# Mutating an antibody Fv against a DUF2141 protein

The target is a DUF2141 domain-containing protein from Bacteroidales. Its binding site is built mostly from loops, with contributions from strands and helices, and mixes hydrophobic side chains with charged ones.

Target sequence: MKKLITILFLLATILFNLKAQNTVSIDIAGIENKAGKLYVALFDSKSTFLSNKATGKIVDTTGETTNVSFENITAGDYAVAIFFDENNNGKLDLGEYGIPTEKYGFSNNVDPAIIRRVPVFDECKFPVADNTKVTIKLVSANNKEKGKN

The binder is an antibody Fv, numbered sequentially along each chain. Starting sequences: VH: DVQLQESGPSLVKPSQTLSLTCSVTGDSVDYGAWSWIRKFPGNRLEYMGYVAMFGSPYYNPSLKSRISITRDTSKNQYYLDLNSVTTEDTATYYCANYPGYYWGQGTLVTVSA VL: DIVLTQSPATLSVTPGNSVSLSCRASQSISNKLHWYQQKSHESPRLLIKYASTLLSGIPSRFRGRGRGTRFRLSINSVETEDFGMYFCQQSEDEPRTFGGGTKLEIK

In silico complex, binder last:
């Protein structure tokens, strides 16, 4: 009886460890063949969403689309945010209303300009149960004047 | 219609922290940037800073580390904290959206012993 | 900081006459100069953005021009509601700065 329980526990441990090796692959569209750097962040919780505590990568663009992969991702809910630094100044340039002029993207293609706020984790989250691929299309806010126009 | 309204104390003692609230209706403080401006006696205007949609807030270097601008999305409010005030901080304080299309009514804050 | 110098400090005018207000920048600010009006006991009101773009709802008697370091606000046929303070403000460089103002008053 002790040996059978130990074997079942070891099997459960092995199966759990296999799932800890998932790859999250992100296809980034909407680059329009522009050169620049993509700042890609993967968030694993509501409390860390859009914080500096995320796993991140900085990659150069590679034509109309760019692929970025995160490896050794455990099962769970995740969200992605992408910022496109087209002029390589390391800054998020602001438009007339203080809205970024450069392109950005969020998982589930949540668009801040449509919802008129920063997205929350629950809106951007997607499940990772095995190797997962998501597609995110970069968008820009149209810098519409507010009020007097 | 976007509307902004300042609230907070009208009298603050030297060395204390001046804390003001801007209540916003008609738009989200979490979209775009939102500013504080003050007008001194003698009609001099100073741009104090703004809370940004993404990233860190901007602060006028003349205020150095004395200033903090924060926001609360659940209340649709943003805040000014100005530490270690002196009589030279006596001014009318305005909240405004980043481009300056919408302003609050202004609130006079006097710093006096 | 970019310094904006407004002149004159005070401008007395009879309603119906035209006036011109000056704003000079200490360095080039391109067209990133904006004009505000502030009447007594009111908040600042944006009249003109980017040197020459009149905001919706602002009377056509207001006109802005200029580029670089020299800017002007013109008011054709001043009306009684136009009296008050006028400020220029630049957004070329941080911190944004304001001019010292021109008081437009009845003669």
């Amino acid at each position: 009886m002790k040996k059978l329980i130990t074997i079942l526990f070891l099997l459960a441990t092995i199966l759990f460890n296999l799932k800890a090796q998932n790859t999250v692959s992100i296809d980034i569209a909407g680059i329009e063949n522009k050169a620049g750097k993509l700042y890609v962040a993967l968030f694993d919780s509501k409390s860390t969403f859009l914080s500096n505590k995320a796993t991140g990568k900085i990659v150069d663009t590679t034509g109309e689309t760019t692929n970025v992969s995160f490896e050794n991702i455990t099962a769970g809910d995740y969200a992605v945010a992408i910022f496109f630094d087209e002029n390589n100044n390391g800054k998020l340039d602001l438009g007339e209303y203080g809205i970024p002029t450069e392109k950005y993207g969020f998982s589930n293609n949540v668009d801040p300009a449509i919802i008129r706020r920063v997205p929350v984790f629950d809106e951007c989250k997607f499940p990772v149960a095995d190797n997962t691929k998501v597609t995110i299309k970069l968008v820009s806010a149209n810098n519409k004047e507010k009020g007097k126009n | 219609d976007v509307q902004l309204q300042e609230s907070g104390p009208s009298l603050v003692k030297p060395s204390q922290t001046l804390s003001l609230t801007c209540s916003v209706t008609g738009d989200s403080v979490d979209y775009g940037a939102w500013s504080w401006i003050r007008k001194f006696p003698g009609n001099r205007l100073e741009y104090m800073g703004y809370v940004a949609m993404f990233g860190s807030p901007y602060y006028n270097p003349s205020l150095k580390s004395r200033i903090s601008i924060t926001r609360d999305t659940s209340k649709n409010q943003y805040y000014l904290d100005l530490n270690s005030v002196t009589t030279e901080d006596t001014a009318t304080y305005y909240c405004a959206n980043y481009p300056g299309y919408y302003w609050g009514q202004g609130t006079l804050v006097t710093v006096s012993a | 900081d970019i310094v904006l110098t407004q002149s004159p400090a005070t401008l007395s005018v009879t309603p119906g006459n035209s006036v011109s207000l000056s704003c000079r920048a200490s360095q080039s600010i391109s067209n990133k100069l904006h004009w505000y009006q502030q009447k007594s006991h009111e908040s600042p009101r944006l009249l003109i953005k980017y040197a020459s773009t009149l905001l919706s709802g602002i009377p056509s008697r207001f006109r802005g021009r200029g580029r670089g370091t020299r800017f002007r606000l013109s008011i054709n046929s001043v009306e009684t509601e136009d009296f008050g303070m006028y400020f220029c403000q630049q957004s070329e460089d941080e911190p944004r700065t304001f001019g010292g103002g021109t008081k437009l008053e009845i003669k």

All structures and binding outcomes here come from computation, not from measurement. Each round mutates the best design so far, called the reference, and only improvements are carried forward.

## Round 1: Heavy Tyr31 to Asp

For predicted binding, heavy Tyr31 to Asp is very harmful. In the reference, this CDR-H1 tyrosine lies against target Ile99, Ala113, Arg116 and Arg117. The variant has no reliable bound structure. An acid might seem to suit two arginines, but aspartate probably cannot replace the broad packing surface of a ring.

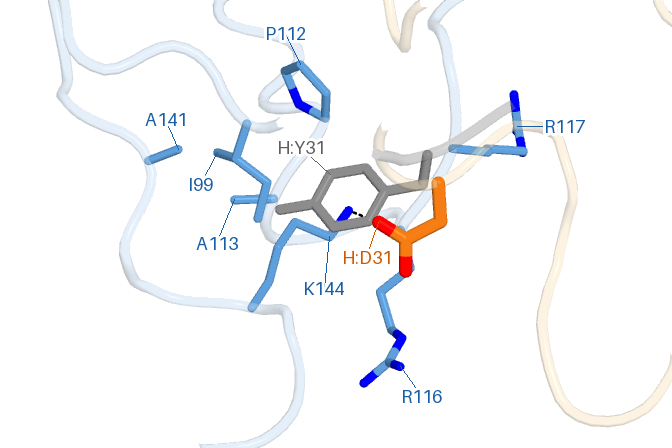
Heavy Tyr31 (gray) to Asp (orange), with target residues in blue, including Ile99, Ala113, Arg116 and Arg117. Each close-up shows one of several predicted models, with close polar atoms joined by dashes; some don't hold up in repeat predictions, and the text doesn't count them.

## Round 2: Heavy Tyr102 to His, light Ser56 to Asp

Relative to the reference, heavy Tyr102 to His with light Ser56 to Asp gives a roughly equivalent predicted binder. Both original residues only graze the target's C-terminal tail. The histidine brushes target Asn149 instead of Lys148, and the aspartate finds no lasting partner, so little seems to be gained or lost. Neither is kept.

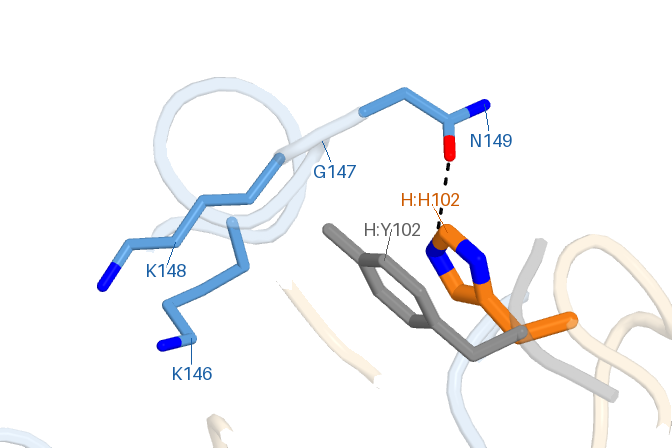
Heavy Tyr102 to His, near target Lys146, Lys148 and Asn149.

## Round 3: Heavy Tyr102 to Leu

For heavy Tyr102 to Leu, the predicted outcome is a loss of affinity. The variant cannot be placed confidently on the target, and the tyrosine's marginal contact with target Lys148 does not explain why.

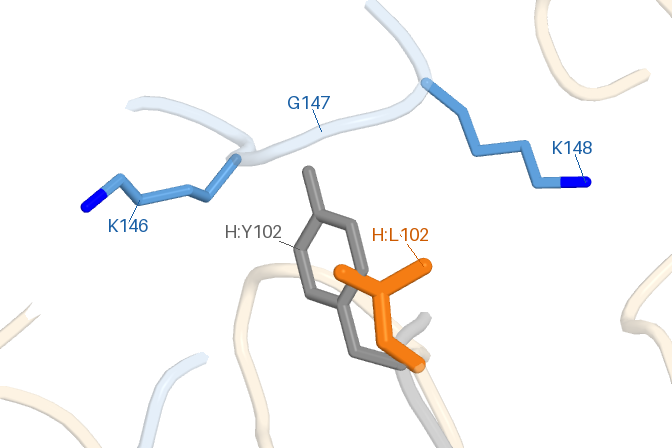
Heavy Tyr102 to Leu, laid onto the reference pose, near target Lys146, Gly147 and Lys148.

## Round 4: Heavy Met53 to Leu, light Leu55 to Met

Heavy Met53 to Leu with light Leu55 to Met is expected to leave the Fv binding less tightly. Heavy Met53 rests on target Val118, whereas light Leu55 hardly reaches target Lys148. Branched leucine may fit less well than flexible methionine, but the variant's pose is uncertain and the two effects cannot be separated.

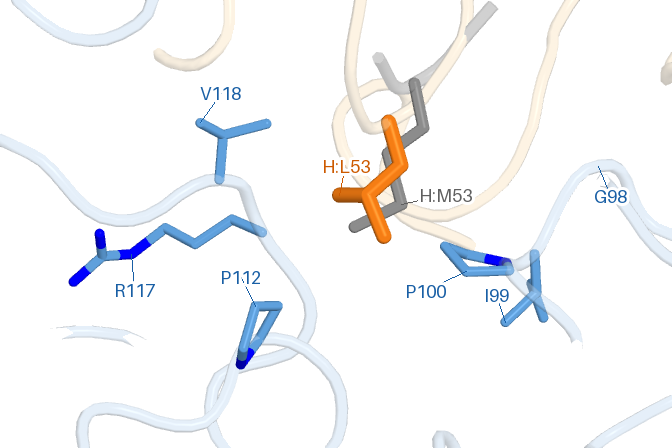
Heavy Met53 to Leu, near target Ile99, Pro100 and Val118.

## Round 5: Heavy Phe54 to Gln

Heavy Phe54 to Gln is harmful to modelled binding. This CDR-H2 ring sits in a hydrophobic cluster of target Phe83, Leu92, Pro100, Phe106 and Val118. No dependable complex emerges with glutamine, whose amide would presumably shed water without finding polar partners among those side chains.

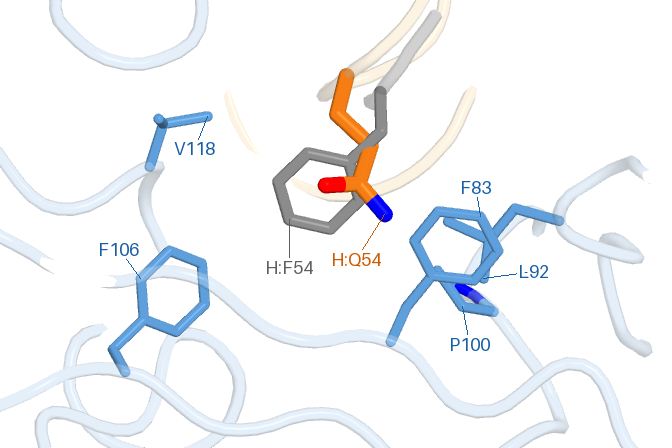
Heavy Phe54 to Gln, among target Phe83, Leu92, Pro100, Phe106 and Val118.

## Round 6: Heavy Asp27 to Glu

Heavy Asp27 to Glu makes the Fv a better predicted binder than the reference. At this CDR-H1 position, both acids form a salt bridge with target Arg116. Glutamate's extra methylene may let the charges meet with better geometry. The variant becomes the reference.

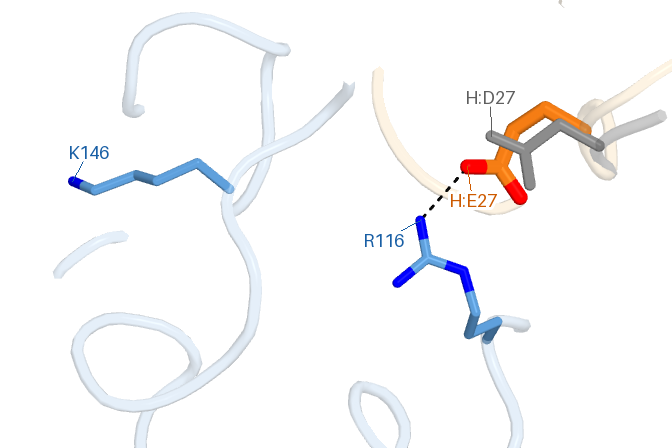
Heavy Asp27 to Glu, with target Arg116 and Lys146.

## Round 7: Heavy Tyr101 to Ile

For heavy Tyr101 to Ile, the prediction is a gain of affinity. The CDR-H3 tyrosine hydrogen-bonds to target Glu96 and lies against both it and target Tyr97. Isoleucine retains only the Tyr97 contact. The hydrogen bond thus seems dispensable, and a compact hydrophobic group may fit the target ring better. Heavy Ile101 joins Glu27 in the reference.

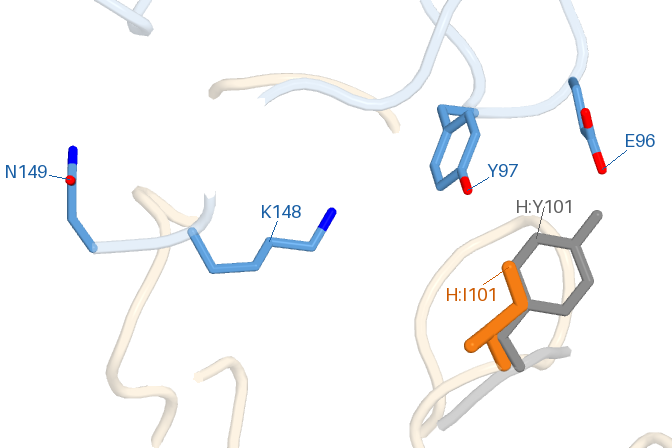
Heavy Tyr101 to Ile, beside target Glu96 and Tyr97.

## Round 8: Heavy Tyr31 to Gln, heavy Tyr98 to His

Together, heavy Tyr31 to Gln and Tyr98 to His are very harmful to computed binding. One mutation removes the ring beside target Arg116 and Arg117. The other shrinks the CDR-H3 ring that covers target Glu96, Tyr97 and Gly98. No convincing pose results. Given round 1, losing heavy Tyr31 could suffice, so the histidine's own effect is unknown.

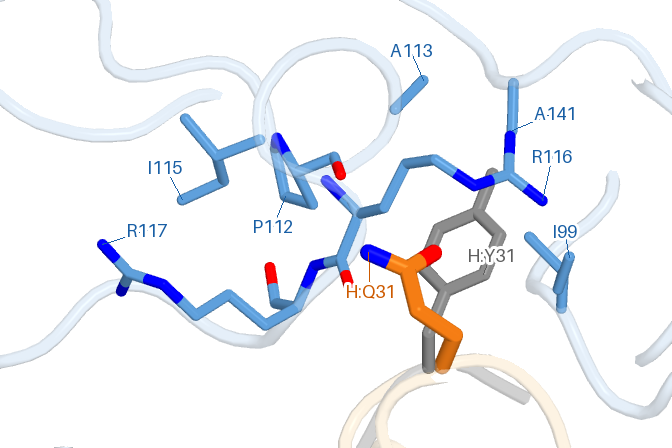
Heavy Tyr31 to Gln, laid onto the reference pose, near target Ile99, Ala113, Arg116 and Arg117.

## Round 9: Heavy Tyr31 to Arg, heavy Pro99 to Val

Heavy Tyr31 to Arg with heavy Pro99 to Val makes a far poorer predicted binder. The variant's placement is unreliable, but arginine would bring positive charge toward target Arg116 and Arg117. Valine replaces a proline nestled against target Glu96 and Tyr97. Either may contribute, although loss of the heavy Tyr31 ring is shared with rounds 1 and 8.

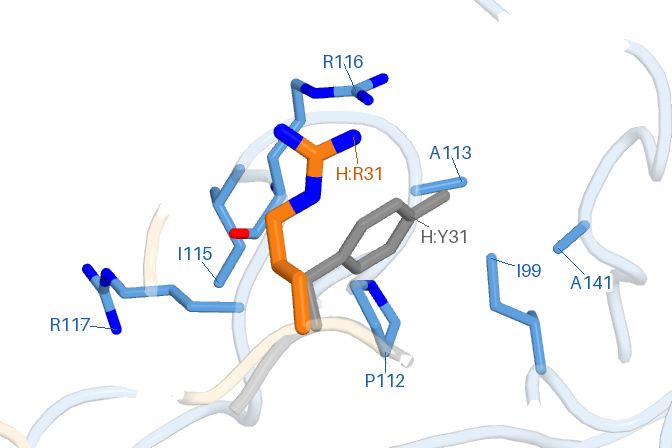
Heavy Tyr31 to Arg, laid onto the reference pose, near target Ile99, Ala113, Arg116 and Arg117.

## Round 10: Heavy Ser28 to Gly, light Lys49 to Arg

With heavy Ser28 to Gly and light Lys49 to Arg, the Fv is expected to bind much less tightly. The arginine, a framework residue, preserves lysine's salt bridge to target Glu96 and adds a hydrogen bond to target Tyr97. Glycine gives up serine's faint contact with target Arg116 and Arg117.

Elsewhere, heavy Ala33 gains contact with target Gly98 but loses its backbone hydrogen bond to target Tyr97. Heavy Tyr31 parts from target Ala113, and heavy Pro99 from target Glu96. A more flexible CDR-H1 or a bulkier cation may unsettle these neighbors.

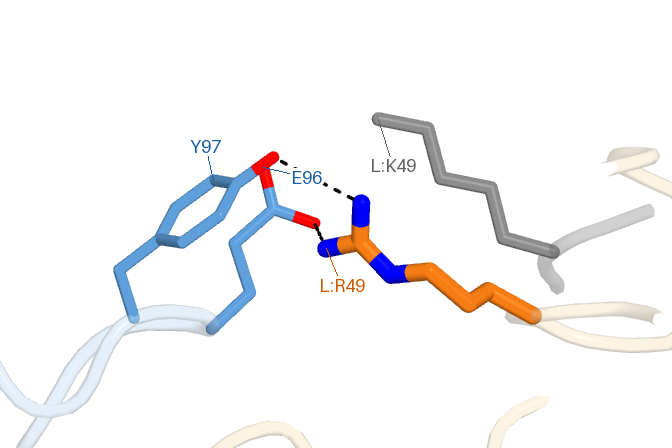
Light Lys49 to Arg, with target Glu96 and Tyr97.

## Round 11: Heavy Gly26 to Tyr, light Lys49 to Arg

For predicted binding, heavy Gly26 to Tyr with light Lys49 to Arg is harmful. Neither residue at heavy position 26 engages the target steadily. The bridge to target Glu96 survives, while heavy Met53 loses a contact it makes with target Ile99 in the reference. Two losses now cast suspicion on light Arg49, but neither isolates it.

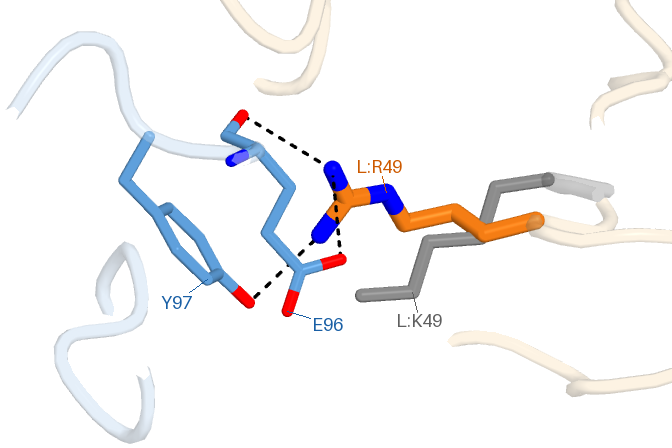
Light Lys49 to Arg, beside target Glu96 and Tyr97.

## Round 12: Heavy Pro99 to Gly, light Arg96 to Phe

Heavy Pro99 to Gly with light Arg96 to Phe gives a poorer modelled binder. Glycine exchanges proline's packing for a backbone hydrogen bond with target Glu96, while light position 96 has no stable target contact either way. Heavy Tyr98 and Ile101 gain contacts with target Gly95 and Glu96, respectively, but heavy Met53 and Phe54 lose target Ile99 and Leu92. The lost hydrophobic packing may outweigh the additions.

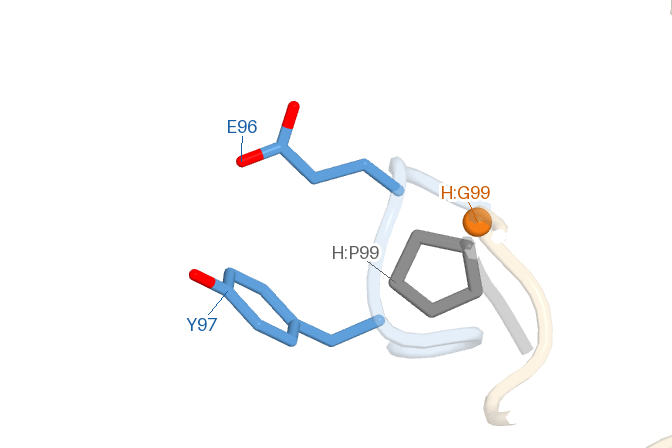
Heavy Pro99 to Gly, with target Glu96 and Tyr97.

## Round 13: Heavy Ile101 to His, heavy Tyr102 to Asn

For heavy Ile101 to His with Tyr102 to Asn, the predicted outcome is a large loss of affinity. Histidine abandons isoleucine's contact with target Tyr97, and heavy position 102 has no steady partner before or after.

The pose also shifts. Heavy Ala33 and Tyr50 now lean on target Tyr97, and heavy Ala52 on target Gly98. However, the backbone bond from heavy Ala33 breaks, and heavy Tyr31 and Tyr50 leave target Ile99 and Leu94, respectively. A more polar CDR-H3 may seat the whole Fv less well.

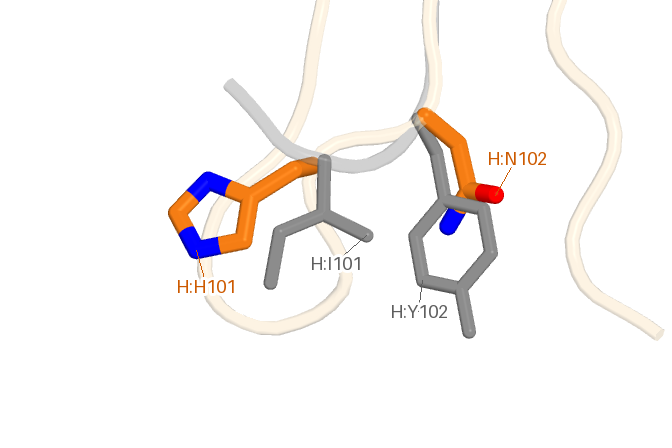
Heavy Ile101 to His and Tyr102 to Asn, with the old binder laid onto the new pose and no target residue close enough to draw.

## Round 14: Heavy Ser28 to Asn, light Tyr50 to Trp

Heavy Ser28 to Asn with light Tyr50 to Trp is expected to tighten binding. Where serine only skims the target, asparagine hydrogen-bonds to the backbone of target Arg116 and rests against Arg117. Either light-chain ring merely brushes target Glu96. Heavy Ala33 also gains target Gly98, while heavy Met53 loses target Val118. The asparagine's reach offers a plausible explanation, though its effect is not isolated. Both mutations enter the reference.

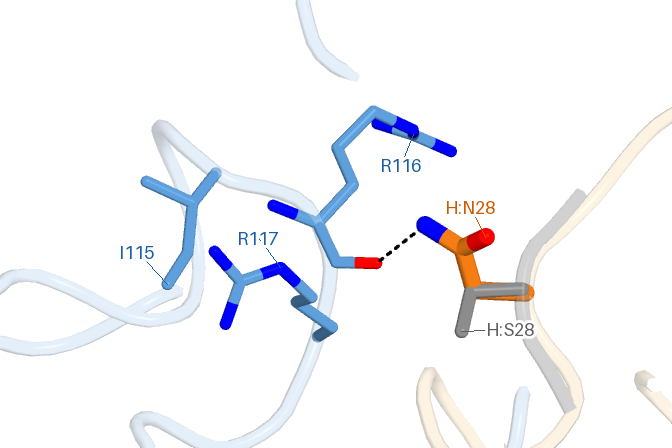
Heavy Ser28 to Asn, with target Ile115, Arg116 and Arg117.

## Round 15: Heavy Asn97 to Asp, light Lys49 to Asn

Heavy Asn97 to Asp with light Lys49 to Asn is very harmful to predicted binding. Heavy Asn97 has only a glancing contact with target Tyr97, whereas light Lys49 pairs with target Glu96. The variant yields no trustworthy pose. Removing a positive charge and adding a negative one near this glutamate could both be unfavorable.

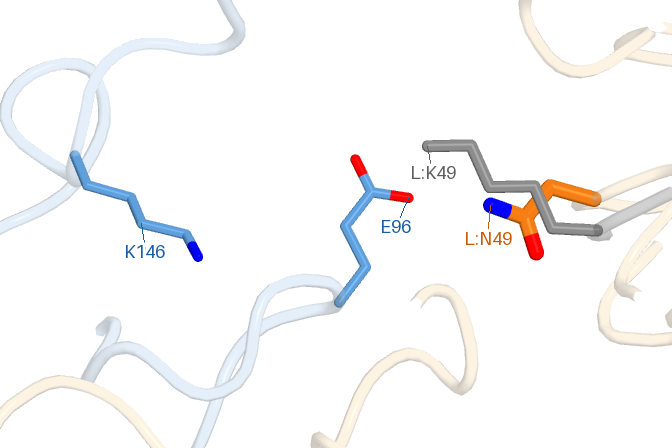
Light Lys49 to Asn, with target Glu96 and Lys146.

## Round 16: Heavy Pro99 to Leu, light Trp50 to Tyr

Relative to the reference, heavy Pro99 to Leu with light Trp50 back to Tyr makes a better predicted binder. Leucine gives up proline's contact with target Tyr97 but still presses against target Glu96 and adds a backbone hydrogen bond to it. Unlike proline, it has an amide hydrogen to donate. The restored tyrosine only grazes target Gly95 and Glu96.

Heavy Phe54, Tyr98 and Ile101 gain target Leu50, Gly95 and Glu96, respectively, while heavy Asn28 and Tyr50 lose their packing against target Arg117 and Leu94. Glycine also forms a backbone bond to target Glu96 in round 12, so the benefit may require a side chain that packs as well. Neither round isolates heavy position 99. Both mutations are kept.

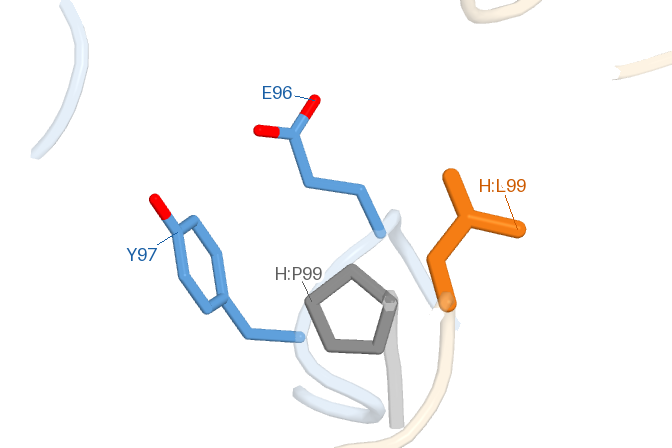
Heavy Pro99 to Leu, with target Glu96 and Tyr97.

## The resulting design

The round 16 variant is the best overall, with far better predicted binding than the start and a confidently modelled interface. It carries heavy Asp27 to Glu, Ser28 to Asn, Pro99 to Leu and Tyr101 to Ile, with the original light chain.

Final sequences: VH: DVQLQESGPSLVKPSQTLSLTCSVTGENVDYGAWSWIRKFPGNRLEYMGYVAMFGSPYYNPSLKSRISITRDTSKNQYYLDLNSVTTEDTATYYCANYLGIYWGQGTLVTVSA VL: DIVLTQSPATLSVTPGNSVSLSCRASQSISNKLHWYQQKSHESPRLLIKYASTLLSGIPSRFRGRGRGTRFRLSINSVETEDFGMYFCQQSEDEPRTFGGGTKLEIK

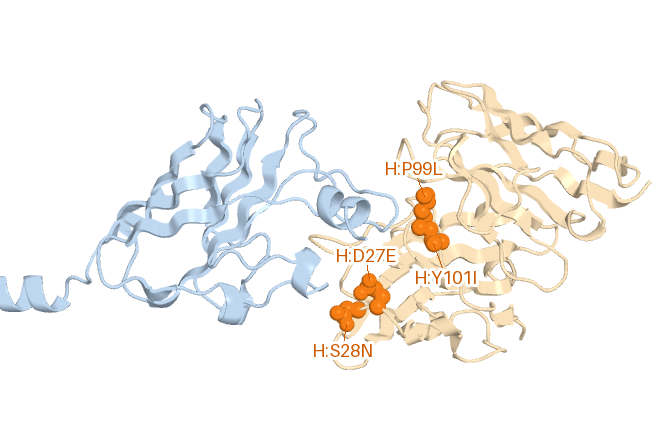
The final complex, with the target pale blue, the binder pale orange and side chains that differ from the start as orange spheres.

## What this target wants from a binder

The predictions favor two aromatic anchors: heavy Tyr31 against target Ile99, Ala113, Arg116 and Arg117, and heavy Phe54 in the hydrophobic cluster around target Phe83 and Phe106. They also favor complementary charges, with heavy Glu27 facing target Arg116 and light Lys49 facing target Glu96.

Along the target loop around Glu96 and Tyr97, the favored design packs aromatic heavy Tyr98 and aliphatic heavy Leu99 and Ile101, with backbone hydrogen bonds from heavy Ala33 and Leu99. Heavy Asn28 adds a bond to the backbone of target Arg116. Support for heavy Asn28, Tyr98 and Leu99 and for light Lys49 comes only from paired mutations and is less certain.

The predictions argue against charged or amide side chains in place of the anchors, and against leucine at heavy 102. More tentatively, they disfavor replacing light Lys49 or making heavy 101 and 102 more polar together. New contacts appear to be of little help when the backbone bond between heavy Ala33 and target Tyr97 is lost.